Shaping a minibinder against a bacterial anti-sigma factor antagonist

The target was an anti-sigma factor antagonist from an unclassified bacterium, possibly a single domain of a longer protein. Its binding site combined a helical face, running from an exposed serine along several hydrophobic side chains, with a methionine-bearing helix and the loop that follows it. A 94-residue minibinder lay against this surface, mainly through four strands.

Target sequence: MEFKLEERSQGDVVVLDVRGNLDVQSAPTLKVRLDSLVNFGHQKIVLNLSDVGFIDSTGVGSLIYAQKIINPIKGGLRIIGITPRNLNVFSVMNLTDVFSIMKTEEAAVGSFHRDDSTVH

Starting binder sequence: MISLEELAKKIEEAVKKAKTKNIEEALEIIKKVLKENGYGHLRLELDESYTIPRKNGKILNIELRKIKDENNRVVAVALITDGNNAALVNPVDQ

Co-folded model of the target and the binder:
Amino acid sequence: MEFKLEERSQGDVVVLDVRGNLDVQSAPTLKVRLDSLVNFGHQKIVLNLSDVGFIDSTGVGSLIYAQKIINPIKGGLRIIGITPRNLNVFSVMNLTDVFSIMKTEEAAVGSFHRDDSTVH
Amino acid sequence: MISLEELAKKIEEAVKKAKTKNIEEALEIIKKVLKENGYGHLRLELDESYTIPRKNGKILNIELRKIKDENNRVVAVALITDGNNAALVNPVDQ
Repeated sequence: MEFKLEERSQGDVVVLDVRGNLDVQSAPTLKVRLDSLVNFGHQKIVLNLSDVGFIDSTGVGSLIYAQKIINPIKGGLRIIGITPRNLNVFSVMNLTDVFSIMKTEEAAVGSFHRDDSTVH
Repeated sequence: MISLEELAKKIEEAVKKAKTKNIEEALEIIKKVLKENGYGHLRLELDESYTIPRKNGKILNIELRKIKDENNRVVAVALITDGNNAALVNPVDQ
């Protein structure tokens, strides 16, 4: 299965659709795309993992990298579409609370519009 | 010698069972498993390190380590955390 990244815009939010496996071969591609988005000033990024089949240790590393480079004060990272199998990887590694995991794209995009609300 | 896939699972199980308190202890467990299974020649090279503040005020430390052979080839990658006495280890396909 070919690894693919597609960008979509929802106002000032970038939604990045990830397809394929997130592993040692594909993680650099994701990191480069995220670096580019941040360098161009994007601060509100949603990763859609609904078409990701397998995430290995390097893949998890790339998601931690994403969490660190995207400034949570000006926006941050949201994850949607994570499968139960892949969510279990986060759970075993005690990483579930490191990420802002949302149920839907609408919820993720909406979470950036609560500038006077409590942050989750 | 057991396969790299079997080695990876033995490492993950050993780190979980050891209830290590920090990454340094987890690394010693990994080195011990490598040696016990005929892989004592492999070395763990730090690739990336992260310190993440959690909501409960505690710090989560995370390391990504390349496991390399004597020819400097990466044969596996390990993600190690101190928050759940956990490692995730995956062989690298050639």

All structures and effects described here came from computation, not from experiment. Each variant was compared with the parent sequence, meaning the best design up to that point.

The first variant, Y50->F with L88->A, was predicted to bind worse. On the binder's first strand, F50 kept the tyrosine's contacts with target I64, Y65 and K68. On the fourth, A88 still touched target M93 but traded packing against S57 for a backbone hydrogen bond, while binder V77 lost its own bond to that serine. The smaller alanine may have left this patch underfilled.

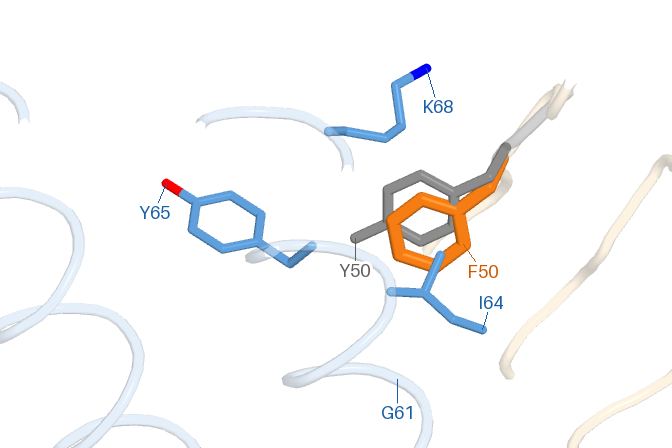
Y50->F beside target G61, I64, Y65 and K68, with the old side chain gray, the new one orange and target residues blue. Only one of the repeated predictions is pictured each time, with dashes for its possible hydrogen bonds; some don't hold up in repeat predictions, and the text doesn't count them.

Pairing A87->S with L88->K also weakened predicted binding. Both fourth-strand positions kept their contacts: residue 87 grazed target M93, and residue 88 lay against S57 and M93. The contacts therefore did not explain the result, although a charged lysine may be a poor neighbor for a methionine.

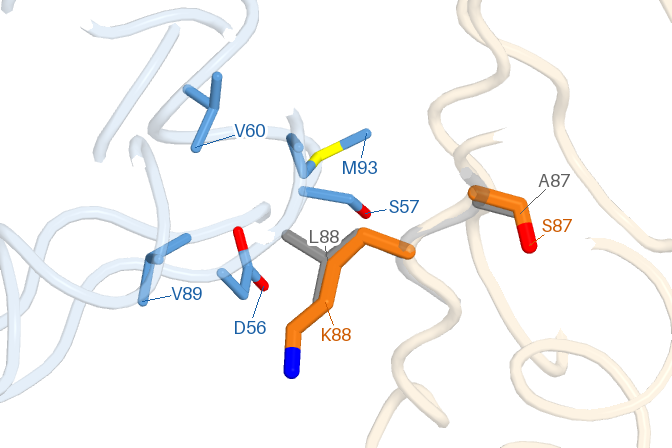
L88->K and A87->S with target D56, S57, V60, V89 and M93.

With K55->G and A86->F, the binder was again predicted to bind worse. Glycine removed a faint contact between a binder loop and target H120, while F86 on the fourth strand reached target V92 as well as M93. Extra loop flexibility or an awkward fit of the ring could have outweighed that added packing.

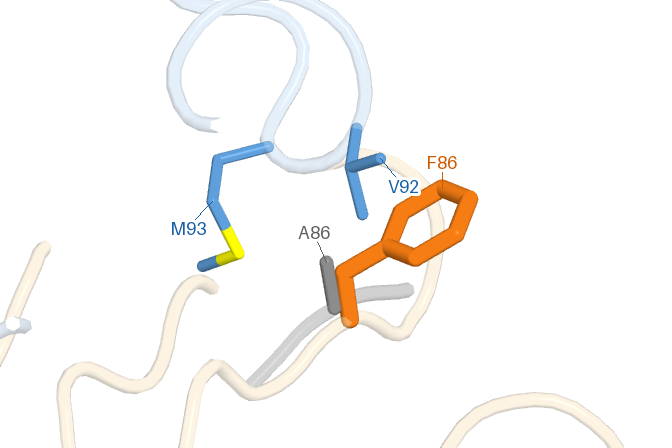
A86->F beside target V92 and M93.

The combination of Y50->F and N56->S was predicted to bind better and became the parent sequence. F50 stayed on target I64 and Y65 but left K68. In the binder loop, S56 lightly touched target D97, where asparagine had made no steady contact. More tellingly, binder K55 now hydrogen-bonded to the backbones of target D97 and F99, and binder R54 packed against D97. A better-seated loop is a plausible cause, though neither substitution was tested alone.

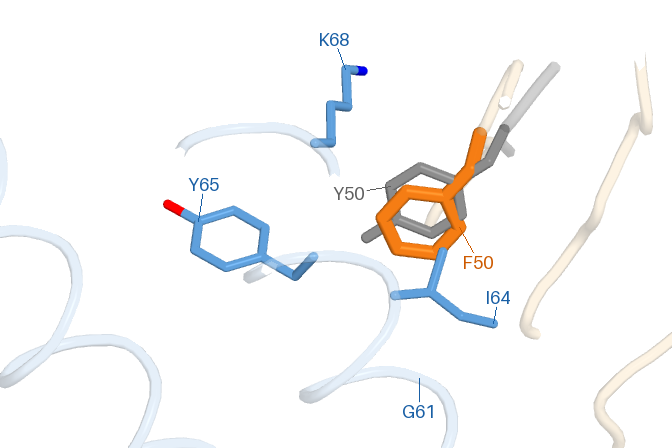
Y50->F with target G61, I64, Y65 and K68.

Introducing K66->Y and N90->Y gave a variant predicted to bind worse. Y66 on the second strand only brushed target V24. On the fourth strand, N90 had packed against target D56 and hydrogen-bonded to both the side chain and backbone of S57. Tyrosine reached F54 and bonded to the I55 backbone, but gave up both S57 bonds, for which a small amide seems better shaped. Binder K55 also lost its bonds to the target loop.

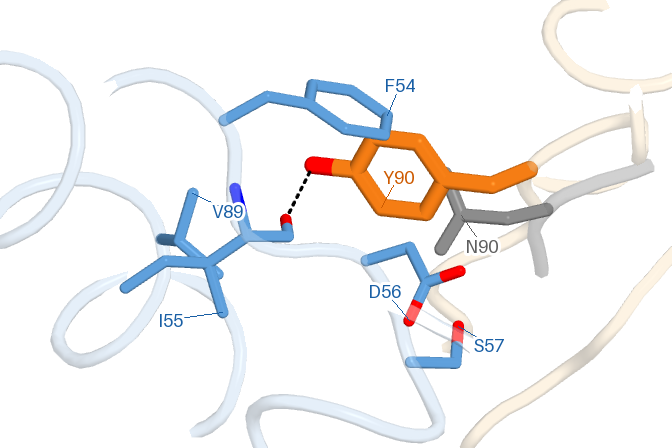
N90->Y among target F54, I55, D56, S57 and V89.

Predicted binding also fell with S56->P and L88->I. I88 kept target M93, added V89 and exchanged packing on S57 for a backbone hydrogen bond. P56 had no steady contact, and its neighbor K55 lost both packing and the backbone bond with target D97. Proline restricts backbone geometry, so it may have pulled the binder loop out of position.

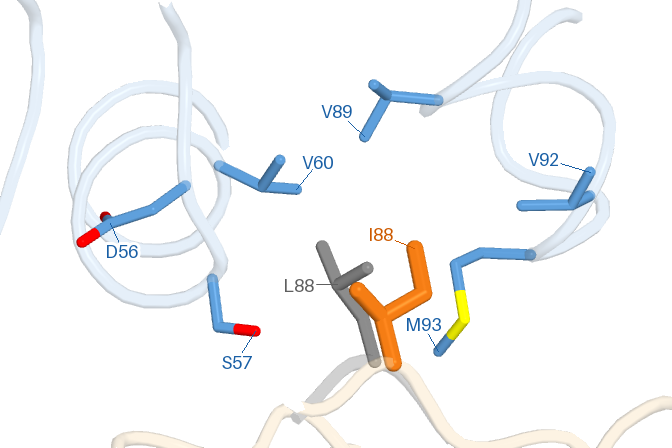
L88->I with target D56, S57, V60, V89, V92 and M93.

V77->N together with N90->Y was predicted to bind far worse. On the third strand, V77 had made a backbone hydrogen bond to target S57, which N77 hardly touched. Y90 packed only against target F54, so neither position held the serine any longer. Binder F50 also lost target Y65 and binder L79 lost I64, suggesting that the disturbance spread along the helix.

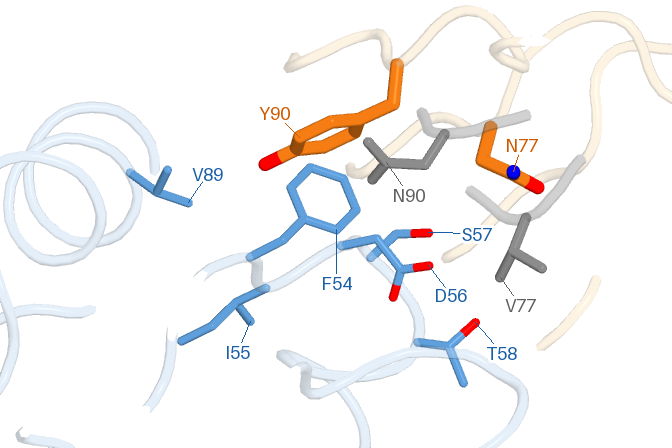
N90->Y and V77->N near target F54, I55, D56, S57, T58 and V89.

The neighboring substitutions A86->I and A87->N likewise made predicted binding much worse. Alanine 86 had rested on target M93, but isoleucine only grazed it, while position 87 went from grazing that methionine to packing on it. Binder N84 lost target N94. These modest shifts did not fully explain so large a drop, though the larger side chains may have crowded the fourth strand.

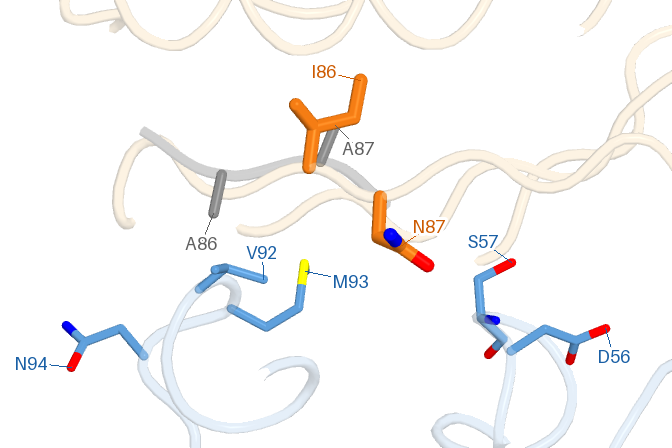
A86->I and A87->N near target D56, S57, V92, M93 and N94.

A variant carrying R54->I and N90->Q was predicted to bind far worse too. Q90 preserved the asparagine's contacts and added a bond to the target I55 backbone. On the first strand, however, R54 had formed a salt bridge with target D97 and a hydrogen bond to the N94 backbone. Isoleucine can make neither through its side chain and merely brushed V98. Binder K55 lost its bonds to D97 and F99 as well, making the arginine's removal the likelier cause.

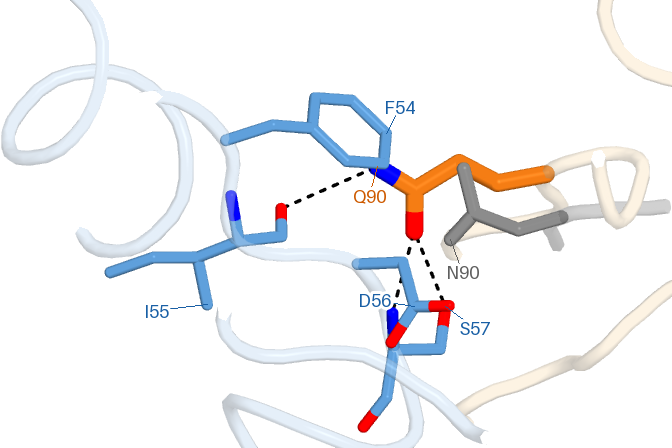
N90->Q beside target F54, I55, D56 and S57.

When A87->W was combined with N90->K, the binder was predicted to bind worse. The tryptophan spread across target D56, S57, V60, V89 and M93, where alanine had only skimmed M93. Yet K90 made no steady contact, forfeiting the S57 bonds, and binder L79 came away from target I64 and M93. The large ring apparently displaced existing packing as it made its own.

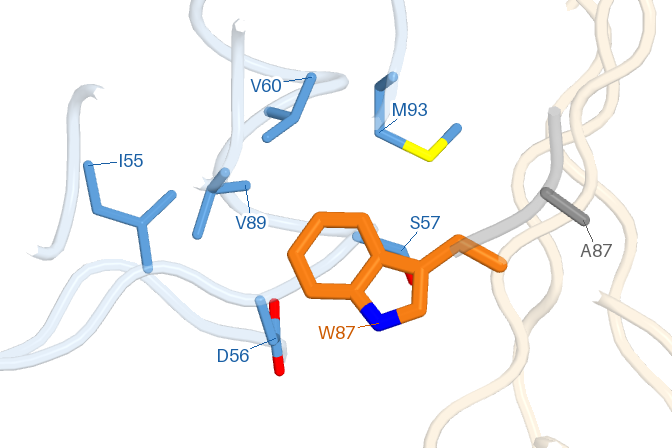
A87->W among target I55, D56, S57, V60, V89 and M93.

I52->F with V77->E brought a large drop in predicted binding. On the first strand, F52 retained target I64, K68 and V98 and added Q67. E77 kept the backbone bond to target S57 and gained contacts with V24 and T58, but placed a negative charge near D56. That repulsion may have hurt, as may the loss of the binder's R54 salt bridge and K55 hydrogen bonds.

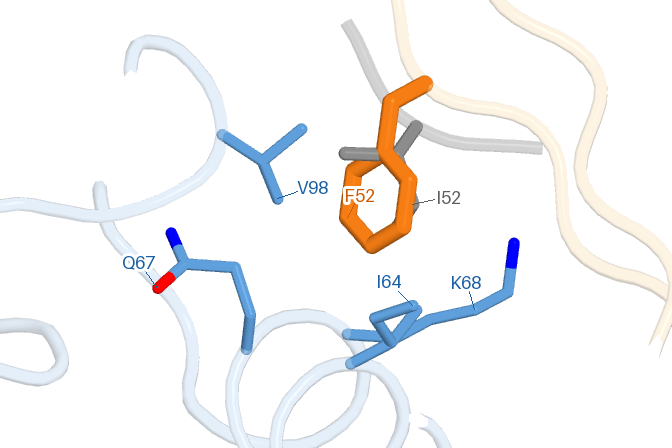
I52->F with target I64, Q67, K68 and V98.

S49->N and V92->T left predicted binding about the same, and the parent sequence was retained. Position 49, on the first strand, had no steady target contact with either side chain. In a binder loop, T92 lost the valine's packing against target V24, which suggests that this peripheral contact contributed little.

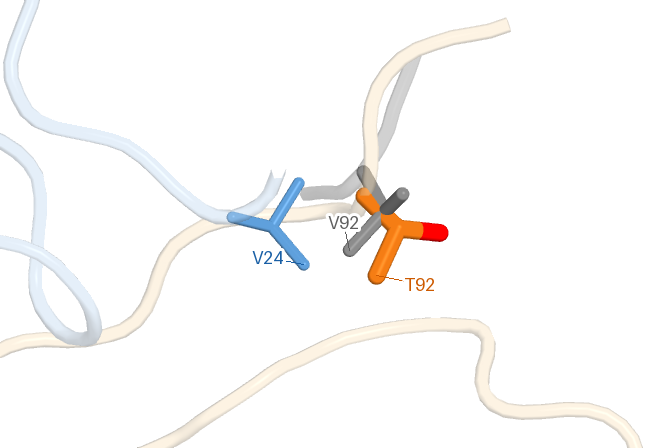
V92->T near target V24.

The variant with I52->M and L60->I was predicted to bind better, and both substitutions were carried forward. M52 added target Q67 to the isoleucine's contacts with I64, K68 and V98. On the second strand, I60 packed against target N94, where leucine had only brushed L95 and V98. Binder F50 regained K68, I62 reached L95, and T81 hydrogen-bonded to the M93 backbone. Phenylalanine at 52 had reached the same residues, so any advantage of methionine may lie in its flexibility, but the two variants differed elsewhere too.

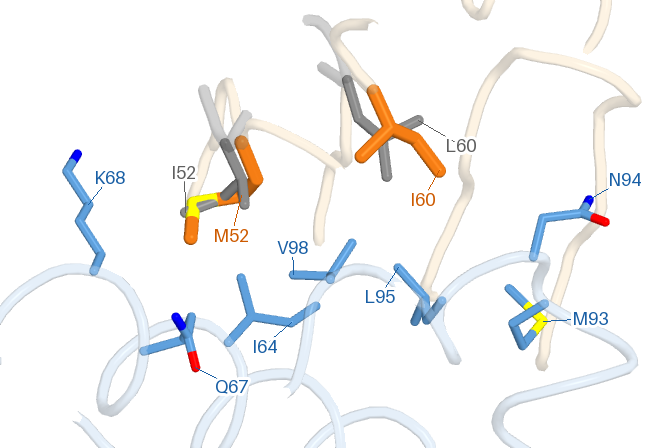
I52->M and L60->I with target I64, Q67, K68, M93, N94, L95 and V98.

V77->N and N90->Y, applied to this new parent sequence, were predicted to make it bind worse. Y90 now packed against target F54, D56 and S57, but the hydrogen bonds from both positions to S57 again disappeared. Binder F50 lost target Y65 and K68, and L79 lost I64. The repeated pattern suggested that aromatic packing could not replace the polar hold on the serine.

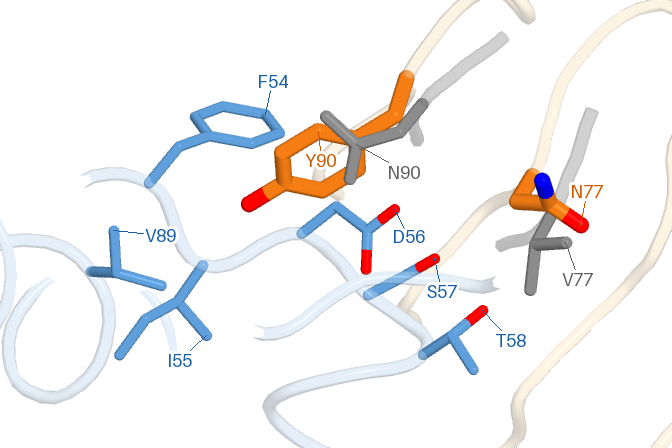
N90->Y and V77->N with target F54, I55, D56, S57, T58 and V89.

Shortening two side chains, through K55->S and L79->V, produced a variant predicted to bind worse. S55 kept the backbone bond to target D97 but lost the lysine's packing there and its bond to F99. On the third strand, V79 still met target S57, V60 and M93 but no longer reached I64. Both positions probably benefited from their length.

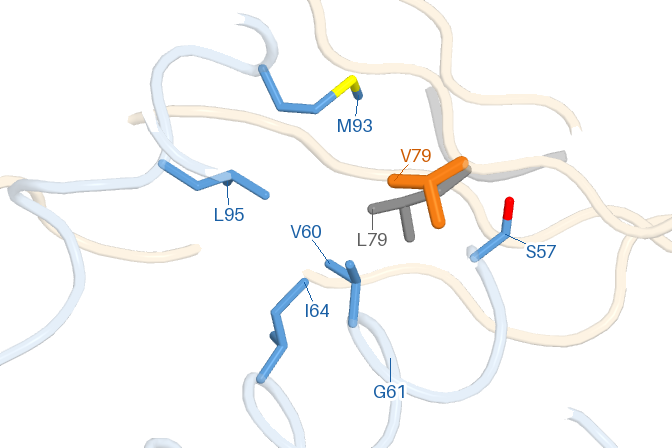
L79->V among target S57, V60, G61, I64, M93 and L95.

K66->Y with V89->A was predicted to bind far worse. Position 66 had no steady target contact before or after. On the fourth strand, A89 gained packing on target D56 and a backbone bond to S57, where valine had made no steady contact. Meanwhile, binder I60 lost target N94, L64 lost S57 and L79 lost I64. The valine may have supported the binder's own fold, with its removal shifting the sheet.

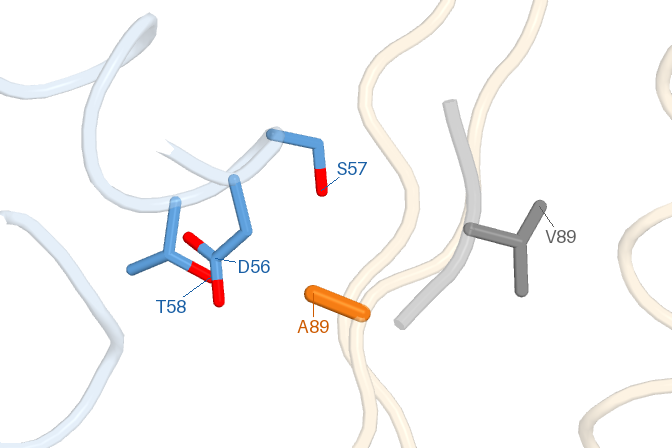
V89->A near target D56, S57 and T58.

The best design overall carried Y50->F, I52->M, N56->S and L60->I. It was predicted to bind far better than the starting binder, with a confidently modelled interface.

Final binder sequence: MISLEELAKKIEEAVKKAKTKNIEEALEIIKKVLKENGYGHLRLELDESFTMPRKSGKIINIELRKIKDENNRVVAVALITDGNNAALVNPVDQ

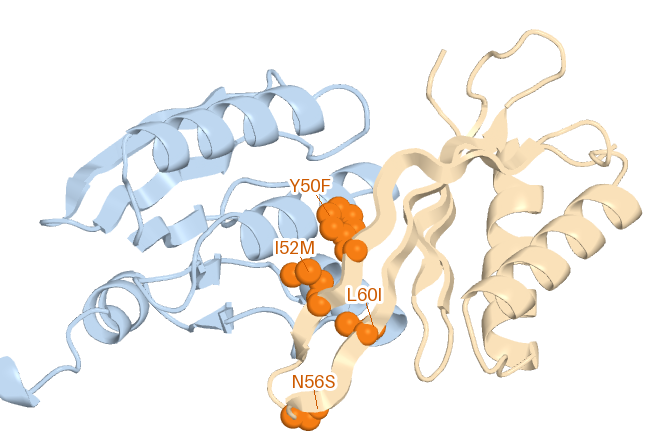
The final complex, with the target pale blue, the binder pale orange and side chains that differ from the start as orange spheres.

The predictions favored a hydrophobic center held between polar anchors. In the center, binder F50, M52, I62 and L79 covered target I64 and its surroundings, while a small A86 and a leucine at 88 rested on M93. On one side, target S57 took hydrogen bonds from the amide of binder N90 and through a backbone link with V77. On the other, the target loop around D97 and F99 suited long, positive side chains at binder 54 and 55, with S56 beside them and I60 against N94. Binder E48 added a salt bridge to target K31.

Since substitutions came in pairs, the cautions are inferences. The predictions disfavored bulk at binder 86 and 87, aromatic or positive side chains at 90, a negative charge near target D56, proline at binder 56, and shorter side chains at 79, 88 or 89. New contacts tended to pay off only when the existing anchors stayed in place.